# A helical minibinder for a HicB-like antitoxin

This site posed a problem of mixed chemistry. On the target, a HicB-like antitoxin domain from Bacteria candidate phyla, greasy side chains shared a helical surface with several glutamates, beside short strands and proline-containing loops. A partner would have to cover nonpolar surface without stranding charged or polar groups away from water.

Target sequence: MKKTGTAHKIYNYIAIFDPAEEGGFNVSFPAFPGCVTFGKTFEEAKGKAREVLGLWLEELFARRERIPMRKSRPIIDEVEVTVRTR

Starting minibinder, 94 residues: GELTPAERAQFDRIQPRFKAEAERRLEARAEEFRRLSETEALRRVLRILRAVQREVLREEGVSEEEFRDLTQRGFSEFPGLMRQLEERFLAAGR

The two are predicted to dock like this:
Amino acid sequence: MKKTGTAHKIYNYIAIFDPAEEGGFNVSFPAFPGCVTFGKTFEEAKGKAREVLGLWLEELFARRERIPMRKSRPIIDEVEVTVRTR
Amino acid sequence: GELTPAERAQFDRIQPRFKAEAERRLEARAEEFRRLSETEALRRVLRILRAVQREVLREEGVSEEEFRDLTQRGFSEFPGLMRQLEERFLAAGR
Repeated sequence: MKKTGTAHKIYNYIAIFDPAEEGGFNVSFPAFPGCVTFGKTFEEAKGKAREVLGLWLEELFARRERIPMRKSRPIIDEVEVTVRTR
Repeated sequence: GELTPAERAQFDRIQPRFKAEAERRLEARAEEFRRLSETEALRRVLRILRAVQREVLREEGVSEEEFRDLTQRGFSEFPGLMRQLEERFLAAGR
């Protein structure tokens, strides 16, 4: 590919896959309110998440708008604690 | 984690206005969406939703940063809305 100032970059953002009461997964991106979709299965939801985020970022680039940035990738993990309740 | 009562009230004011305006604009272009590929229809829908979001947030005096923070700490109702809009305006298999 020739070097014409067009280069791809890899962008990583958190996607939340929230199981829907009626089945499937509601998808949202905390960094991009309104960038949402839905999939009937987790695999479908993942595919739609990738597509909708890509289109969202393309629109931001086309309009030369600021893209939310962070210093490092967020880490999501579970923290277990034992608490006396009595 | 949880939204304060004031934050919840703010979210509850924004969501119905966003929904109403988004539906109005999408309905006005429903026939155009039927002639587009799924990807182009989705692009058009997302562009409209984003424009409506910016307009509603401006009218409510809420910055995009404030709204982002609000949605990160609570569940968003937008995925349910998108599902409804997809069924109505982005019928795959039309």

All structures were computed rather than measured, as was every judgment of whether a substitution strengthened, weakened or preserved binding. Each trial was built on the running best and compared with it. The starting design had no reliably predicted placement on the target.

## The binder's helices 2, 3 and 4

In trial 1, L46F/F67W/R83Q made the binder less sticky toward the target in the prediction. The substitutions enlarged nonpolar side chains in helices 2 and 3 and removed a positive charge from helix 4. Neither version docked convincingly, so contacts could not explain the loss, and no single substitution could be blamed.

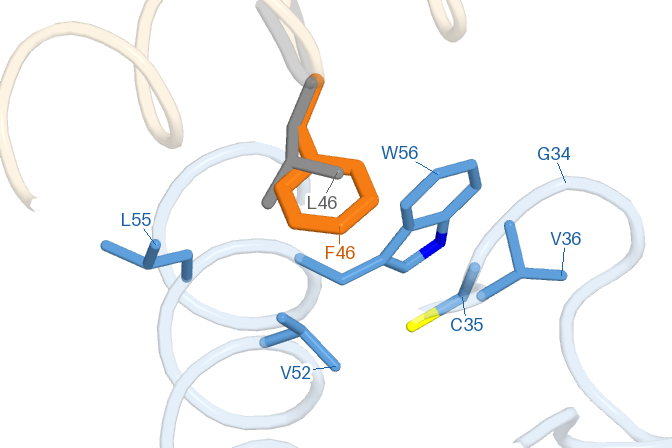
L46F is shown near target V36, V52, L55 and W56, with the old side chain gray, the new one orange and target residues blue. Dashes in these pictures mark polar contacts in a single prediction; the discussion ignores those that don't recur across predictions.

With T71Y in place for trial 2, the binder was expected to bind about as before. A small hydroxyl-bearing side chain in helix 3 became an aromatic one, but the placement remained uncertain. The starting design stayed the running best.

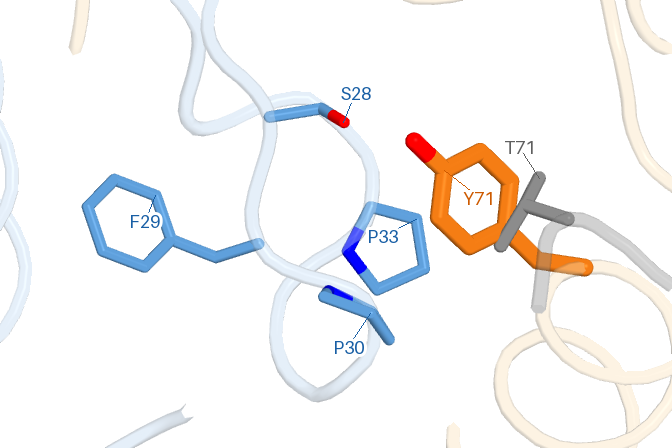
T71Y is shown with target S28, F29, P30 and P33.

Compared with the running best, the binder carrying M82L in trial 3 showed a loss of predicted affinity. Flexible methionine in helix 4 gave way to branched leucine. With no trustworthy complex on either side, the cause remained unclear.

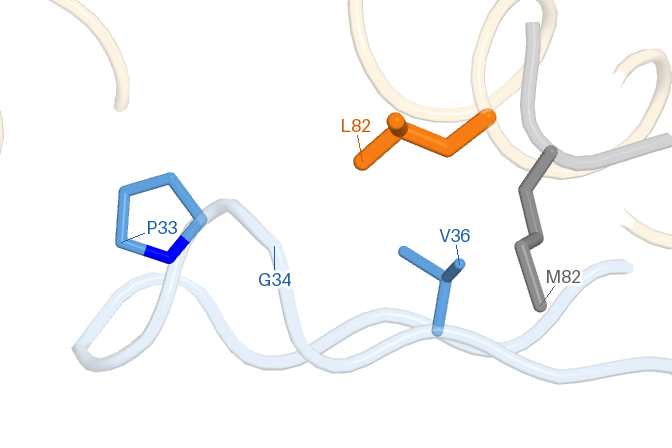
M82L is shown near target P33, G34 and V36, with the old binder laid onto the new pose.

Trial 4 introduced F67Y/T71I/E86D, and the computed effect on binding was unfavorable. It added a hydroxyl and removed another in helix 3, and shortened an acidic side chain in helix 4. Again there were no dependable contacts to interpret, and the set was discarded.

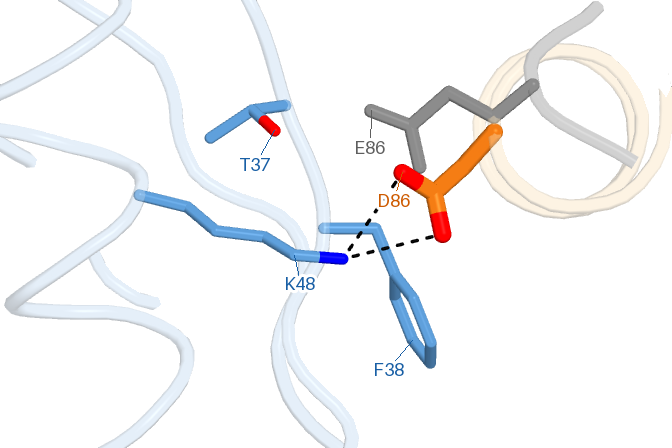
E86D is shown with target T37, F38 and K48.

Trial 5 tested L46I, and the predicted verdict was a large gain. The binder now adopted a well-defined position, with I46 of helix 2 resting against target V52, L55 and W56, a nonpolar patch on the target's helix. Leucine and isoleucine have the same composition and are similarly greasy, but isoleucine branches closer to the backbone. Shape was therefore the likely difference, although the uncertain starting complex prevented a direct comparison. L46I was carried forward.

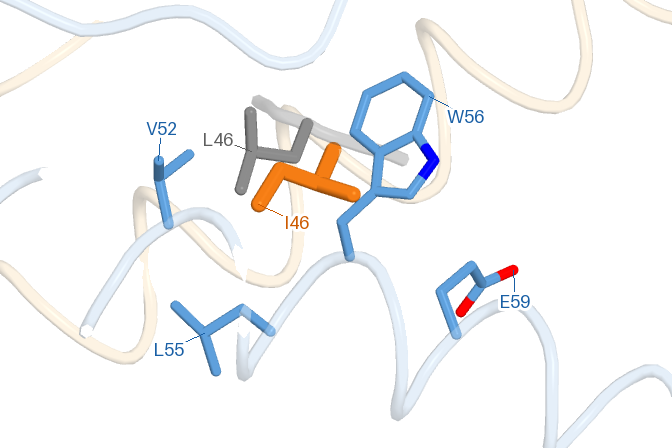
L46I is shown with target V52, L55, W56 and E59.

## Helix 2 against the target's helix

With R43F in trial 6, the modelled association deteriorated sharply. Binder R43 had lain against target L55 and formed a salt bridge, a pairing of opposite charges, with target E58. Arginine suits such a boundary because its hydrocarbon stem can cover a leucine while its tip reaches an acid. Phenylalanine offered only the nonpolar half, which may explain why the binder no longer had a reliable placement.

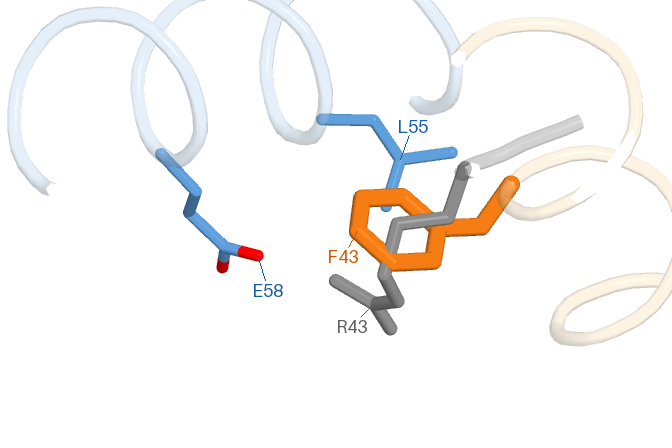
R43F is shown with target L55 and E58.

In trial 7, T39N rendered the binder far less sticky by prediction. Binder T39, in helix 2, had hydrogen-bonded to target E51, and after the substitution the whole docking became uncertain. Asparagine can also donate a hydrogen bond, but its donor lies farther from the backbone. The result suggested that threonine's geometry mattered beyond its polarity.

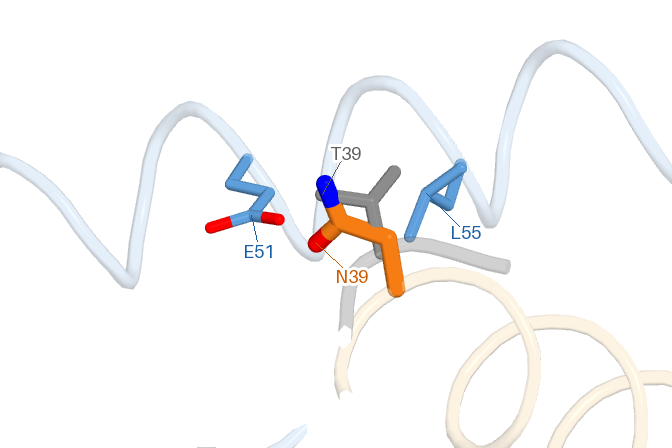
T39N is shown with target E51 and L55.

Once I46K was introduced in trial 8, the binder was predicted to bind much more loosely. The contacts of I46 with target V52, L55 and W56 gave way to an unresolved placement. Lysine would have brought a charge onto this nonpolar patch, probably at a heavy cost in lost hydration. Taken with the leucine result, this implied that the position needed both nonpolar character and a particular shape.

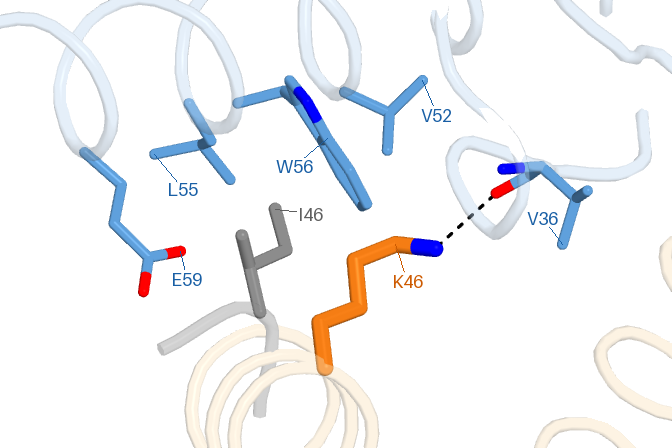
I46K is shown with target V36, V52, L55, W56 and E59.

Relative to the running best, R47Y in trial 9 lowered the computed affinity. Binder R47, in helix 2, had both touched target E59 and formed a salt bridge with it. Tyrosine kept the touch but could not pair charges, and a new contact between binder I46 and target E59 did not make up the difference. The charge was apparently the valuable part, and R47 was retained.

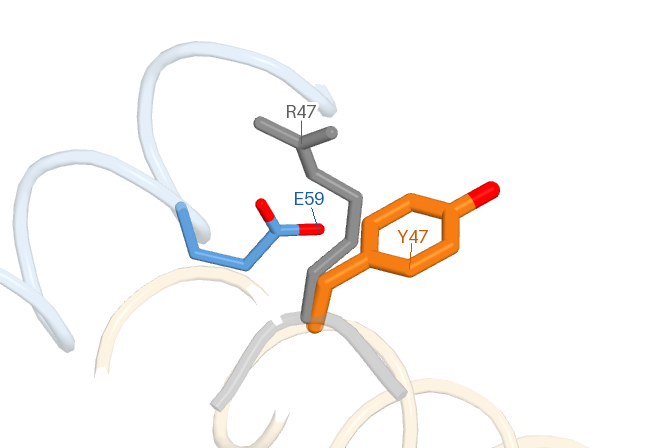
R47Y is shown with target E59.

## Helix 4 and the target loop at P33

Trial 10 introduced F78R, with an unfavorable effect on predicted binding. Binder F78, in helix 4, had covered target P33 and G34, whereas arginine made no persistent contact with the target. Binder I46 again picked up target E59, without rescuing the result. A proline ring beside a glycine offers a shallow, uncharged surface, plausibly better suited to an aromatic face than to a mobile charged chain.

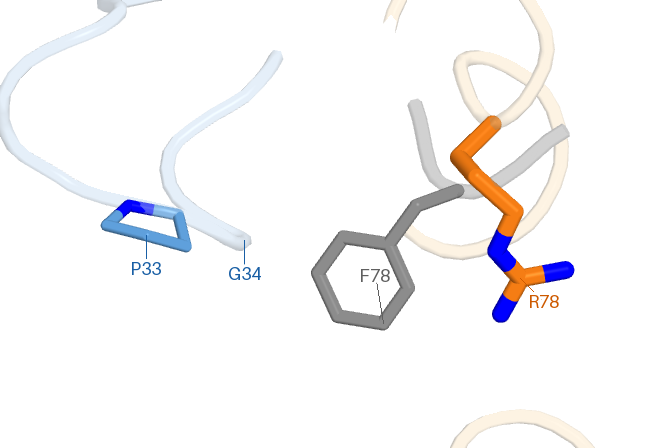
F78R is shown with target P33 and G34.

For F78Y in trial 11, the computed verdict was a gain. Tyrosine covered the same target residues, P33 and G34, consistent with a preference for an aromatic ring here. No hydrogen bond to the target appeared for the added hydroxyl, so the contacts did not explain its advantage over phenylalanine. The running best now carried L46I/F78Y.

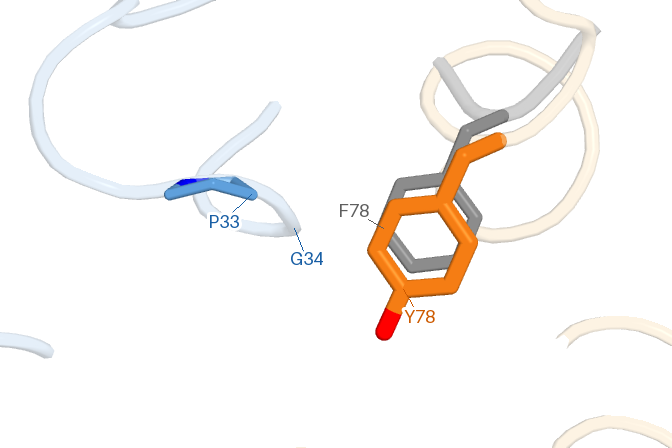
F78Y is shown with target P33 and G34.

## Helices 1, 3 and 4, and the target's loops

With E65D/T71Y/P79D in trial 12, the modelled association improved. In helix 3, binder E65 had lacked a lasting partner, while the shorter D65 formed a salt bridge with target R66. Binder T71 had touched only target P33, and Y71 extended across both P30 and P33. In helix 4, binder P79 had only grazed target V36, whereas D79 settled against it, although binder M82 lost its own contact with that valine.

Any of these could have helped, and none was isolated in this background. T71Y alone had been neutral in trial 2, but that binder had no settled position, so the comparison said little about its contribution here. All three substitutions were carried forward.

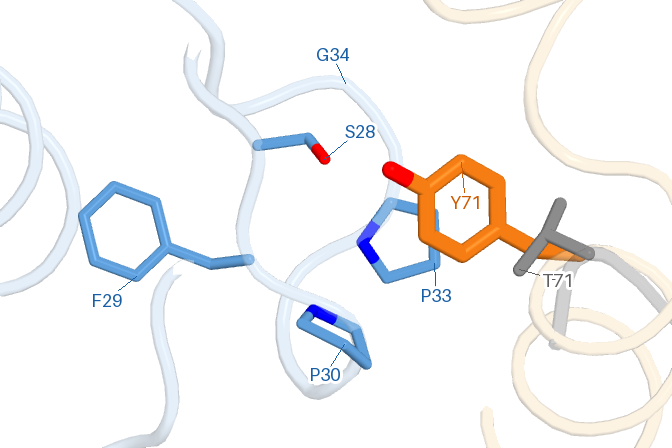
T71Y is shown with target S28, F29, P30, P33 and G34.

In trial 13, P16A left the binder about as sticky as before in the prediction. Neither proline nor alanine at this helix 1 position kept contact with the target. Alanine generally suits helices better, but any such benefit did not show up in binding, and P16 stayed.

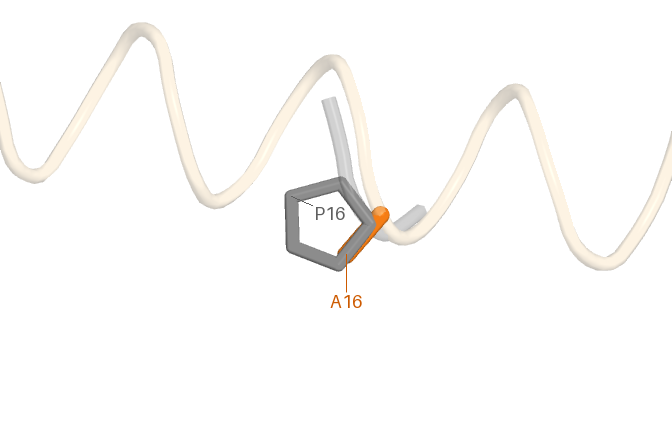
P16A is shown with no target residue close enough to be drawn.

Once R68F was made in trial 14, the binder was expected to bind more loosely. Binder R68, in helix 3, had hydrogen-bonded to the backbone of target A31 and lain against target A31 and P68, despite the nearby positive charge of target R66. Phenylalanine removed that potential repulsion and touched target A31 and P33, but could not supply the hydrogen bond.

The effects also spread. Binder Q53 lost its hydrogen bond to the target P33 backbone, and binder R50 and Q72 lost packing against target L60 and P30, respectively. New contacts, including a hydrogen bond from binder D79 to the target G34 backbone, did not compensate. R68 may have helped hold the binder in register with the loop, and it was kept.

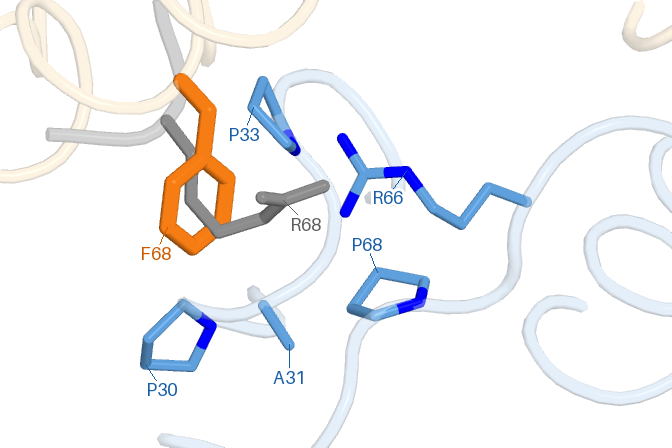
R68F is shown with target P30, A31, P33, R66 and P68.

## Side chains along helices 2 and 3

Against the running best, the binder carrying L42W in trial 15 lost predicted affinity. Binder L42, in helix 2, had fitted against target E51 and L55. Tryptophan instead touched target K48, E51 and V52 and hydrogen-bonded to target T37.

Around it, binder T39 lost its hydrogen bond to target E51, binder R43 switched its salt bridge from target E58 to E51, and binder R47 stopped packing against target E59. Binder R50 and R54 gained salt bridges to that same E59. The bulky ring probably displaced helix 2, and the new interactions were evidently a poor trade for the original fit. L42 remained.

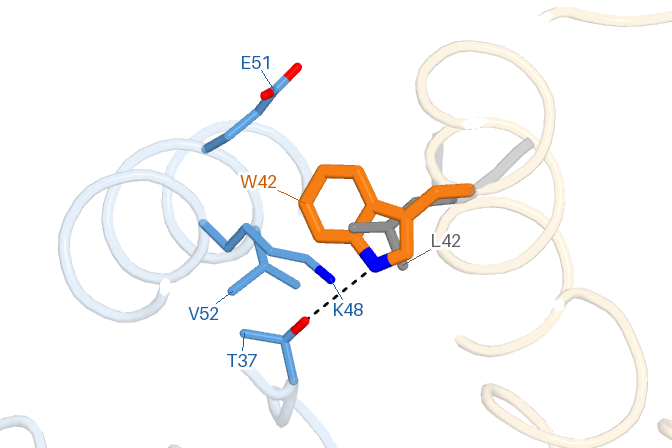
L42W is shown with target T37, K48, E51 and V52, with the old binder laid onto the new pose.

With Q72N in trial 16, the modelled association seemed to hold. Both amides at this helix 3 position touched target P30 and hydrogen-bonded to its backbone, so the shorter side chain apparently still reached. Binder Y71 lost its contact with target P30 at no evident cost. With no clear gain, Q72 was retained.

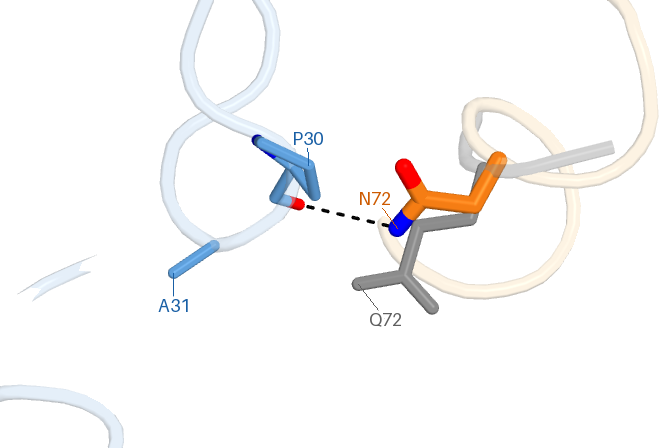
Q72N is shown with target P30 and A31.

## The assembled interface

The overall best was the design from trial 12, carrying L46I/E65D/T71Y/F78Y/P79D. It had a confidently modelled interface and was predicted to bind far better than the starting design.

Final sequence: GELTPAERAQFDRIQPRFKAEAERRLEARAEEFRRLSETEALRRVIRILRAVQREVLREEGVSEDEFRDLYQRGFSEYDGLMRQLEERFLAAGR

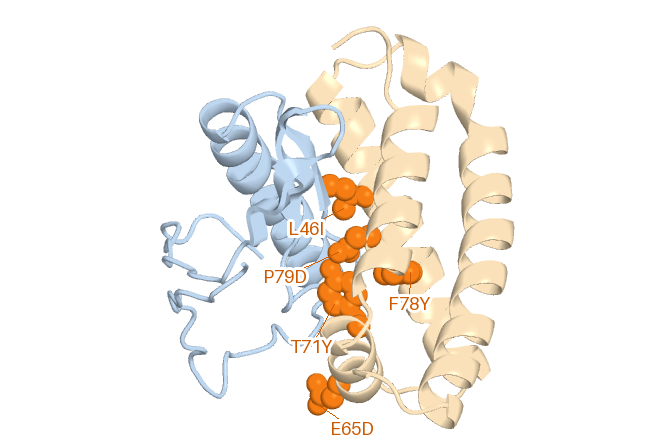
The whole final complex is shown with the target pale blue, the binder pale orange and the side chains that differ from the start as orange spheres.

## What this target wanted from a binder

The predictions favored a closely fitted nonpolar center on helix 2, with isoleucine at binder position 46 against target L55 and W56, and leucine rather than tryptophan at 42. Around it they favored partners for the target's glutamates: binder T39 for E51, R43 for E58 and R47 for E59.

At the target's proline-containing loop, they favored an aromatic ring at binder position 78, tyrosine above phenylalanine, and backbone hydrogen bonding from binder R68, while either amide served at 72. Binder D65, Y71 and D79 were supported only as a group. Binder R50, Q53, R54, F67, M82 and R83 also contacted the target, but were not varied in the docked complex.

The predictions argued against putting a positive charge on the nonpolar patches, exchanging partnered arginines for aromatic rings, and adding bulk that disturbed neighboring contacts. They also cautioned against treating similar side chains as interchangeable, since leucine versus isoleucine at 46 and threonine versus asparagine at 39 each made a large computed difference.